Amino acid swaps in a minibinder against a bacterial RNA-binding protein

The target is an RNA-binding protein, or possibly one domain of it, from an Alphaproteobacteria bacterium. Its site combines strand and loop residues, with nonpolar side chains lying among basic ones.

Target sequence: MHRKNGAGIFHRHGRTSILPANKQSEARTPERRCIVSGEILPRDALIRFVVSPEGQLVFDVAEKLPGRGLWVRADAASLRQAIAKNSFARAARQKIELPEQLLEDVARQLAQRCIDLLGLARKSGAVAFGRAKVETQIKQGRTLLLICATEAGKDGKQTLHRLARALNPAVQSIDWLHSSELGLAFGAENVIHASVTQGRLADQILNAAMRLSAFRGEIHP

Starting binder, 63 residues: MFDFDDDDDDDDDTNILFRRIRRLLRRALADGSEPGQALYKILWDIFARAVQSGDYAALEELQ

At the outset, binder Trp44 in helix 2 lies against target Val50, Ser52, Pro53, Val58, Leu65 and Pro66. Binder Arg22 in helix 1 hydrogen-bonds to the backbone of target Lys64, and Asp5 in the binder's acidic N-terminal loop forms a salt bridge with target Arg48.

All structures and outcomes described here come from computation, and none from experiment. Each variant is made from the best design so far, called the current lead, and compared with it. Swaps always refer to binder residues.

(1) Ala48→Arg + Gln52→Trp gives a predicted loss. In helix 2, Ala48 rests against target Leu65, while Gln52 only grazes target Val58, Phe59 and Gln109. The variant cannot be placed reliably on the target. The larger side chains may crowd this edge of the interface, but their effects cannot be separated.

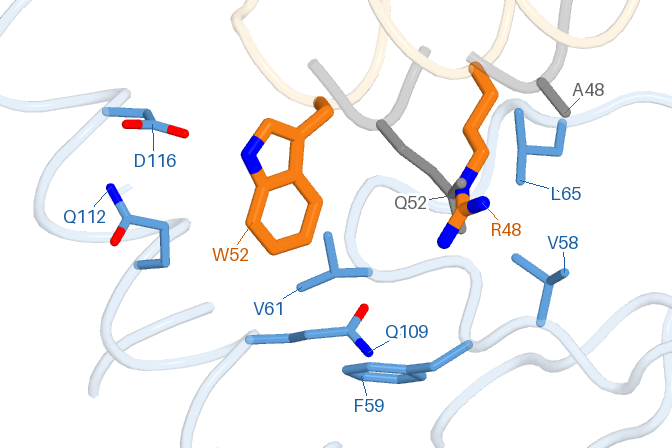
Ala48→Arg + Gln52→Trp, with old side chains in gray, new ones in orange and target residues, including Val58, Phe59, Leu65 and Gln109, in blue. Only one of the repeated predictions is pictured each time, with dashes for its possible hydrogen bonds; the description keeps to bonds found in a majority of the models.

(2) Asp8→Gln leaves the prediction essentially unchanged. Loop residue Asp8 brushes target Pro30 and Arg43, whereas the glutamine lies against target Arg48. The binder shifts and its Asp5 loses the salt bridge to that arginine, so one contact may simply offset another. The starting design remains the current lead.

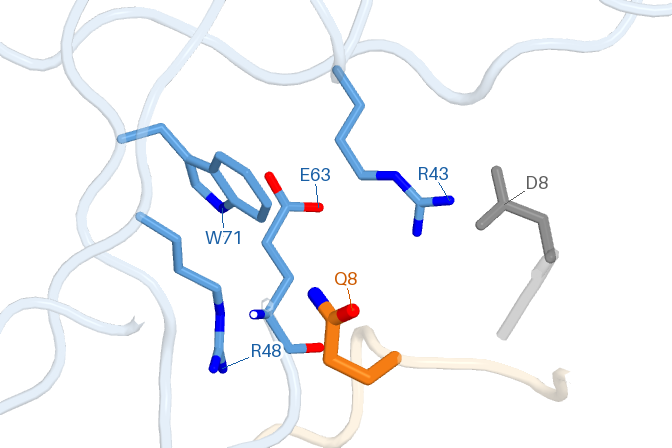
Asp8→Gln near target Arg43, Arg48, Glu63 and Trp71, with the old binder overlaid on the new pose.

(3) Phe2→His + Val51→Ala results in a predicted loss. Loop residue Phe2 scarcely reaches target Arg68, but Val51 in helix 2 sits against target Leu65. No dependable binding mode emerges. Trimming the valine may remove useful nonpolar contact, although the histidine could also contribute.

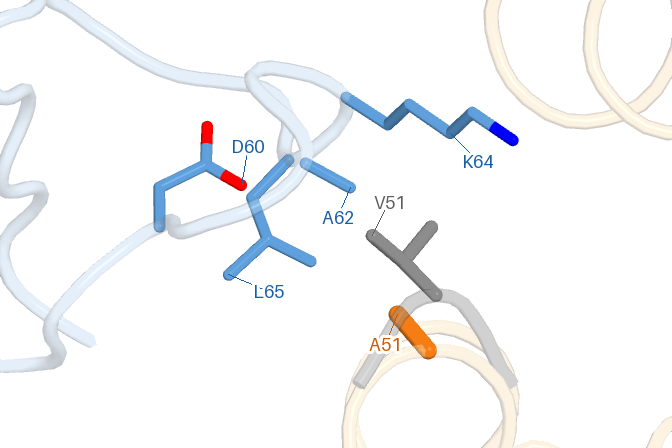
Val51→Ala beside target Asp60, Ala62, Lys64 and Leu65.

(4) For Leu25→Phe + Trp44→Gln, the outcome is a predicted loss. Leu25 in helix 1 contacts target Pro66, and Trp44 supplements its broad packing with a hydrogen bond to that proline's backbone. The variant's placement is uncertain. Glutamine lacks the large indole surface, a plausible cause that this pairing does not isolate.

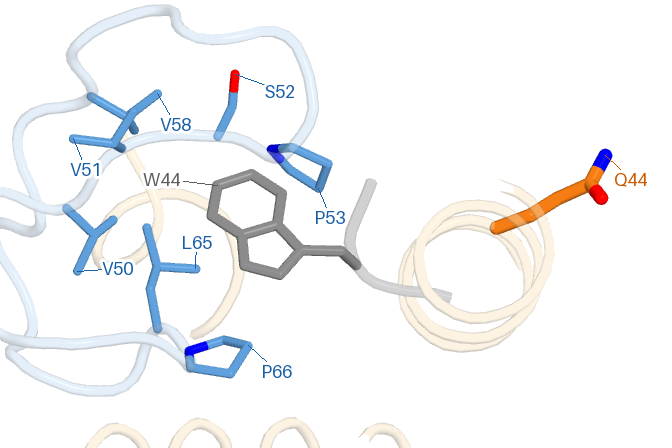
Trp44→Gln among target Val50, Pro53, Val58, Leu65 and Pro66, with the variant overlaid on the earlier pose.

(5) Phe18→Leu brings a predicted gain and becomes the current lead. In helix 1, Phe18 lies against target Lys64, which the smaller leucine hardly meets. The binder repositions, and its Ala48 loosens from target Leu65. These reduced contacts do not explain the gain.

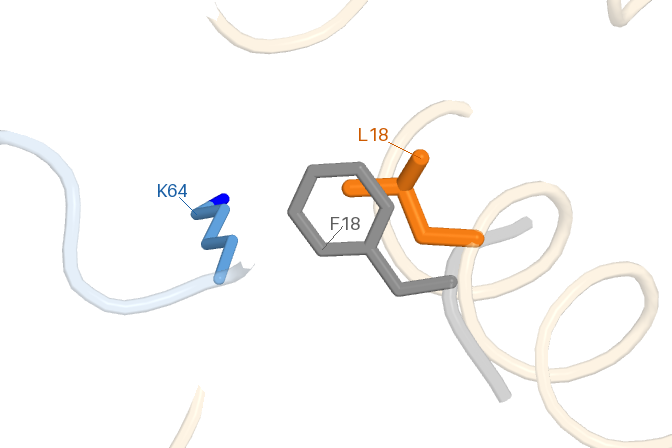
Phe18→Leu next to target Lys64.

(6) Phe2→Ile + Tyr40→Gln produces a predicted loss. Phe2 has no persistent partner in the current lead, while Tyr40 in helix 2 leans on target Pro53. The variant has no well-defined pose. Aromatic rings pack well against proline, so removing the tyrosine may matter, though a role for Phe2 remains possible.

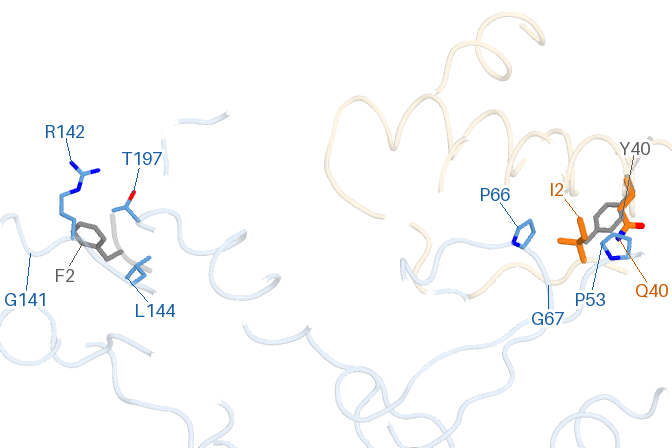
Phe2→Ile + Tyr40→Gln overlaid on the earlier pose, with target residues including Pro53, Pro66 and Gly67.

(7) With Phe4→Asn + Phe47→Glu, the predicted loss is large. Loop residue Phe4 makes no lasting target contact at this stage, but Phe47 in helix 2 covers target Leu65 and Pro66. No reliable complex is obtained, perhaps because a carboxylate is costly to bury against these nonpolar residues.

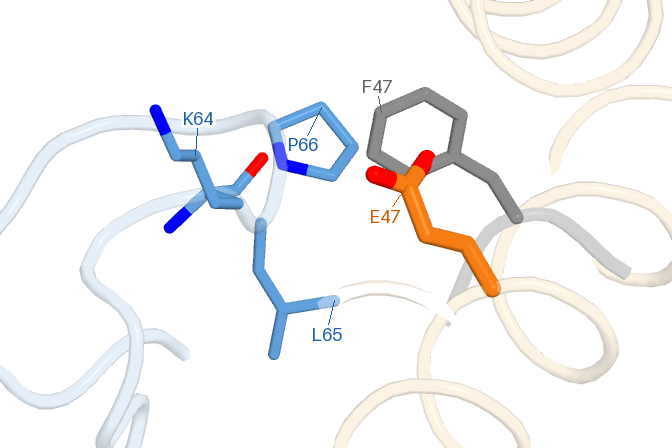
Phe47→Glu beside target Lys64, Leu65 and Pro66.

(8) Arg22→Asp + Lys41→Asn also gives a large predicted loss. Arg22 donates a hydrogen bond to the backbone of target Lys64, and Lys41 in helix 2 lies along target Pro53. The new contacts cannot be assigned with confidence. Aspartate cannot ordinarily donate that bond, and asparagine offers less aliphatic surface, so both swaps may contribute.

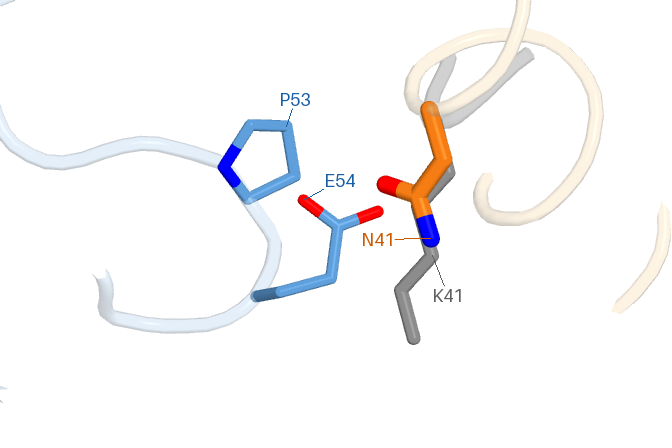
Lys41→Asn near target Pro53 and Glu54.

(9) Asn15→Leu + Ala48→Leu leads to a large predicted loss. Loop residue Asn15 only skims target Lys64, as Ala48 does target Leu65, and the variant finds no convincing placement. Such light contacts do not account for the size of the loss, although crowding is possible.

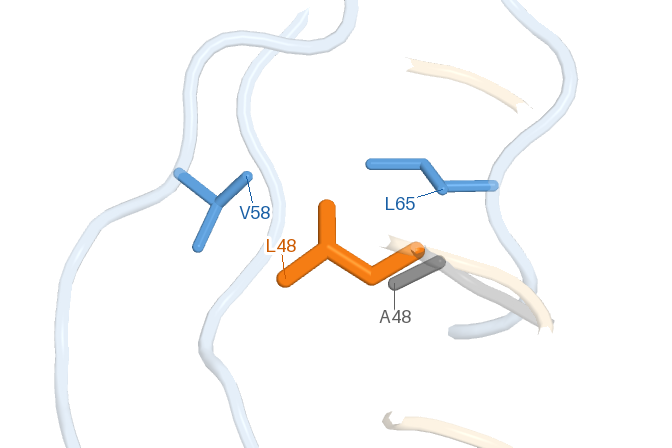
Ala48→Leu beside target Val58 and Leu65.

(10) Leu25→Tyr + Lys41→Ala incurs a large predicted loss. The original side chains rest on target Pro66 and Pro53, respectively, and the variant's pose is unresolved. Tyrosine may be too bulky for the first contact, or alanine too short for the second.

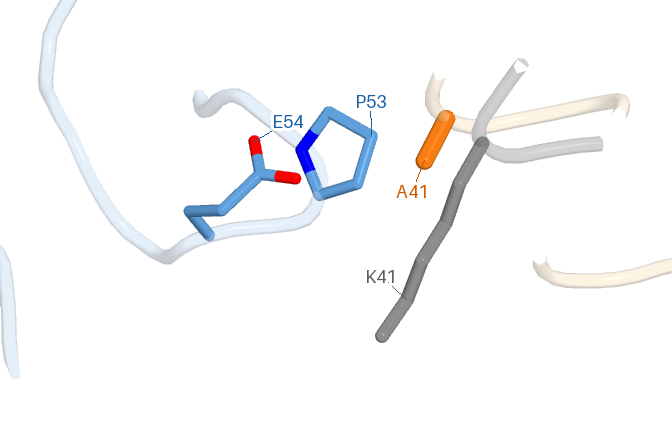
Lys41→Ala near target Pro53 and Glu54.

(11) Asp3→Glu is about neutral in the prediction and is not kept. Loop residue Asp3 has no stable partner, whereas Glu3 forms a backbone-to-backbone hydrogen bond with target Arg68. Binder Asp7 also gains a backbone hydrogen bond to target Arg43. The added bonds bring no evident benefit, and the contacts do not show why.

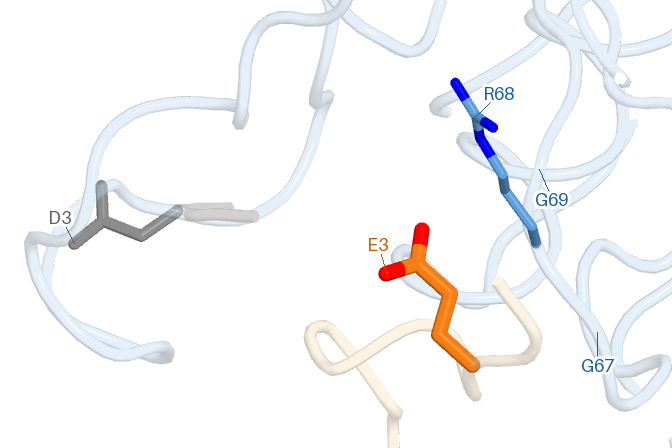
Asp3→Glu beside target Gly67, Arg68 and Gly69, with the old binder overlaid on the new pose.

(12) Phe4→Met + Asp45→Arg yields a predicted gain, and both swaps are carried forward. Neither residue at position 4 engages the target consistently. In helix 2, Asp45 likewise has no partner, but Arg45 forms a salt bridge with target Glu54. This charge pairing may explain the gain, although neither swap is tested alone.

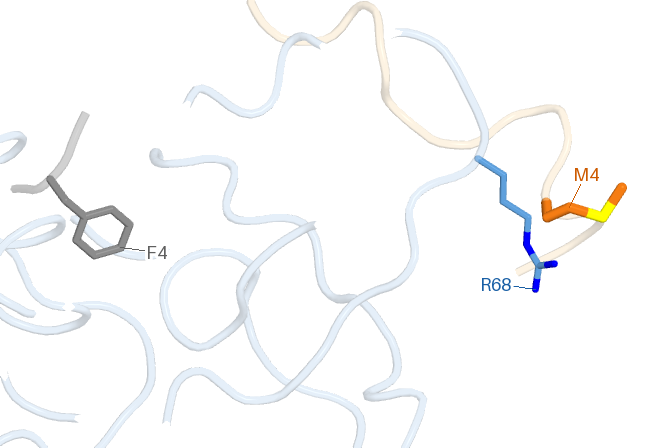
Phe4→Met near target Arg68, with the old binder overlaid on the new pose.

(13) From Leu25→Tyr + Ala48→Ser comes a large predicted loss. Leu25 sits against target Pro66 and Ala48 lightly touches target Leu65, while the variant has no trustworthy pose. Tyr25 also accompanies the large loss in variant 10, which suggests a poor fit, though each case includes another swap.

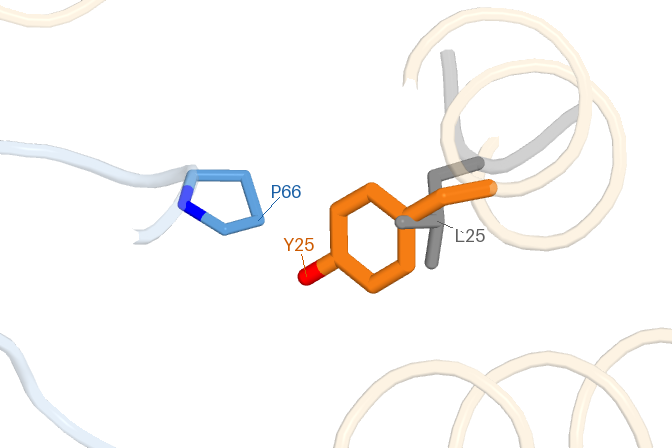
Leu25→Tyr next to target Pro66.

(14) Arg22→Asn shows a predicted loss. The hydrogen bond to the backbone of target Lys64 disappears, leaving only a glancing contact with target Pro66. As the binder shifts, its Phe47 gains packing against target Leu65 and its Asp7 loses a salt bridge with target Arg32. Asparagine can donate hydrogen bonds but is probably too short to make this one.

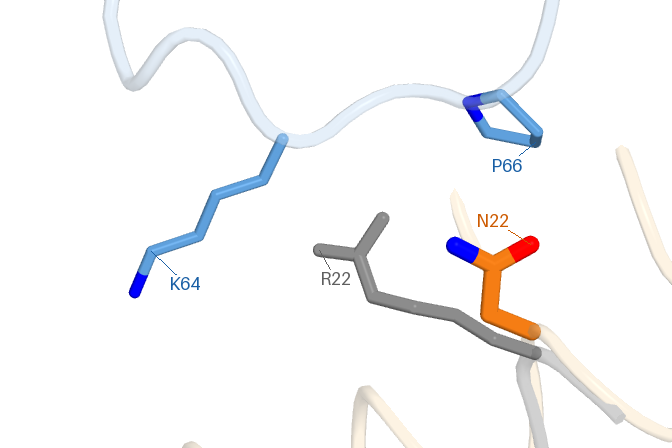
Arg22→Asn beside target Lys64 and Pro66.

(15) Gln52→Arg + Leu62→Val registers a predicted loss. In the current lead, Gln52 hydrogen-bonds to the backbone of target Phe59 and contacts target Leu65. Arg52 merely grazes target Val58, Gln109 and Asp116, and position 62 in helix 3 has no regular partner in either form. The binder moves, with the same changes at Phe47 and Asp7 as in variant 14. Giving up the glutamine's contacts plausibly contributes.

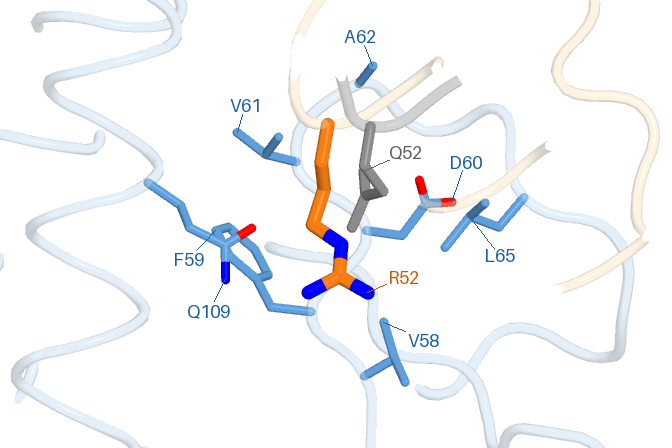
Gln52→Arg among target Val58, Phe59, Leu65 and Gln109.

(16) Leu25→Met + Phe47→Ser delivers a predicted gain and becomes the current lead. Both positions keep their contact with target Pro66 as the pose changes. Binder Asp3 now lies against target Arg68 and forms a backbone-to-backbone hydrogen bond with it, and binder Met4 meets target Gly67. Binder Asp7, Tyr40 and Trp44 give up contacts with target Arg32, Pro53 and Val50, respectively. A flexible methionine and a small serine may together let the binder settle better around the proline.

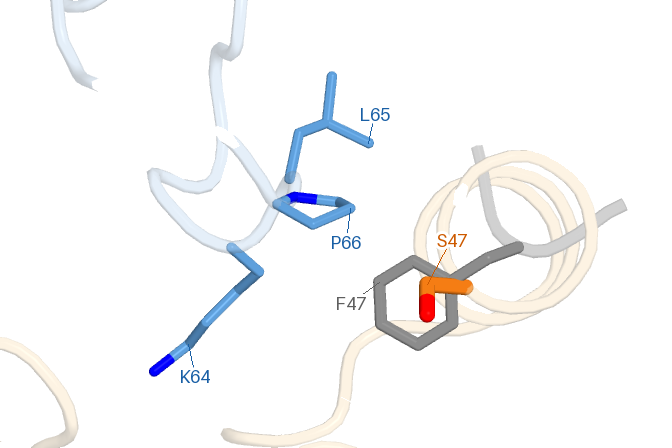
Phe47→Ser beside target Lys64, Leu65 and Pro66.

(17) Arg22→Lys + Gly36→Ala gives a predicted gain, and both swaps are kept. Lys22 preserves the hydrogen bond to the backbone of target Lys64 and adds packing against target Pro66. Position 36 has no sustained target contact before or after, but alanine may stabilize helix 2. Either effect could contribute.

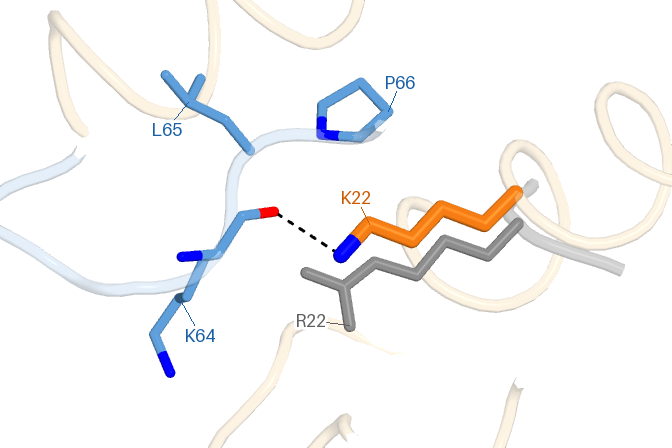
Arg22→Lys near target Lys64, Leu65 and Pro66.

Variant 17 is the best design overall, with a large predicted gain over the start and a confidently modelled interface. It carries Phe4→Met + Phe18→Leu + Arg22→Lys + Leu25→Met + Gly36→Ala + Asp45→Arg + Phe47→Ser.

Final binder sequence: MFDMDDDDDDDDDTNILLRRIKRLMRRALADGSEPAQALYKILWRISARAVQSGDYAALEELQ

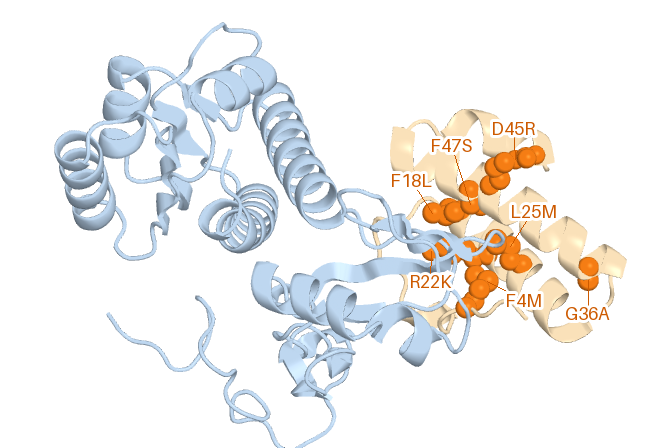
The final complex, with the target in pale blue, the binder in pale orange and side chains that differ from the start as orange spheres.

The predictions favor a binder that surrounds target Pro66 and covers target Pro53. Binder Trp44 spans both, with Met4, Met25 and Ser47 against the former and Phe2, Tyr40 and Lys41 against the latter, while Val51 contacts target Lys64 and Leu65. Binder position 22 appears to need a long hydrogen-bond donor, lysine or arginine, to reach the backbone of target Lys64. At binder position 18, leucine is preferred to phenylalanine.

Around this core, acidic loop residues complement the target's basic side chains: binder Asp3, Asp5 and Asp9 pair with target Arg68, Arg48 and Arg32, respectively, and binder Asp11 and Asp13 with target Lys64. Binder Arg45 accompanies a gain, although its salt bridge is not among the final contacts. The predictions disfavor short polar residues at binder position 22. On the weaker evidence of paired swaps, they also favor avoiding aromatics at 25 and glutamate at 47, and retaining Tyr40, Lys41, Trp44, Ala48, Val51 and Gln52.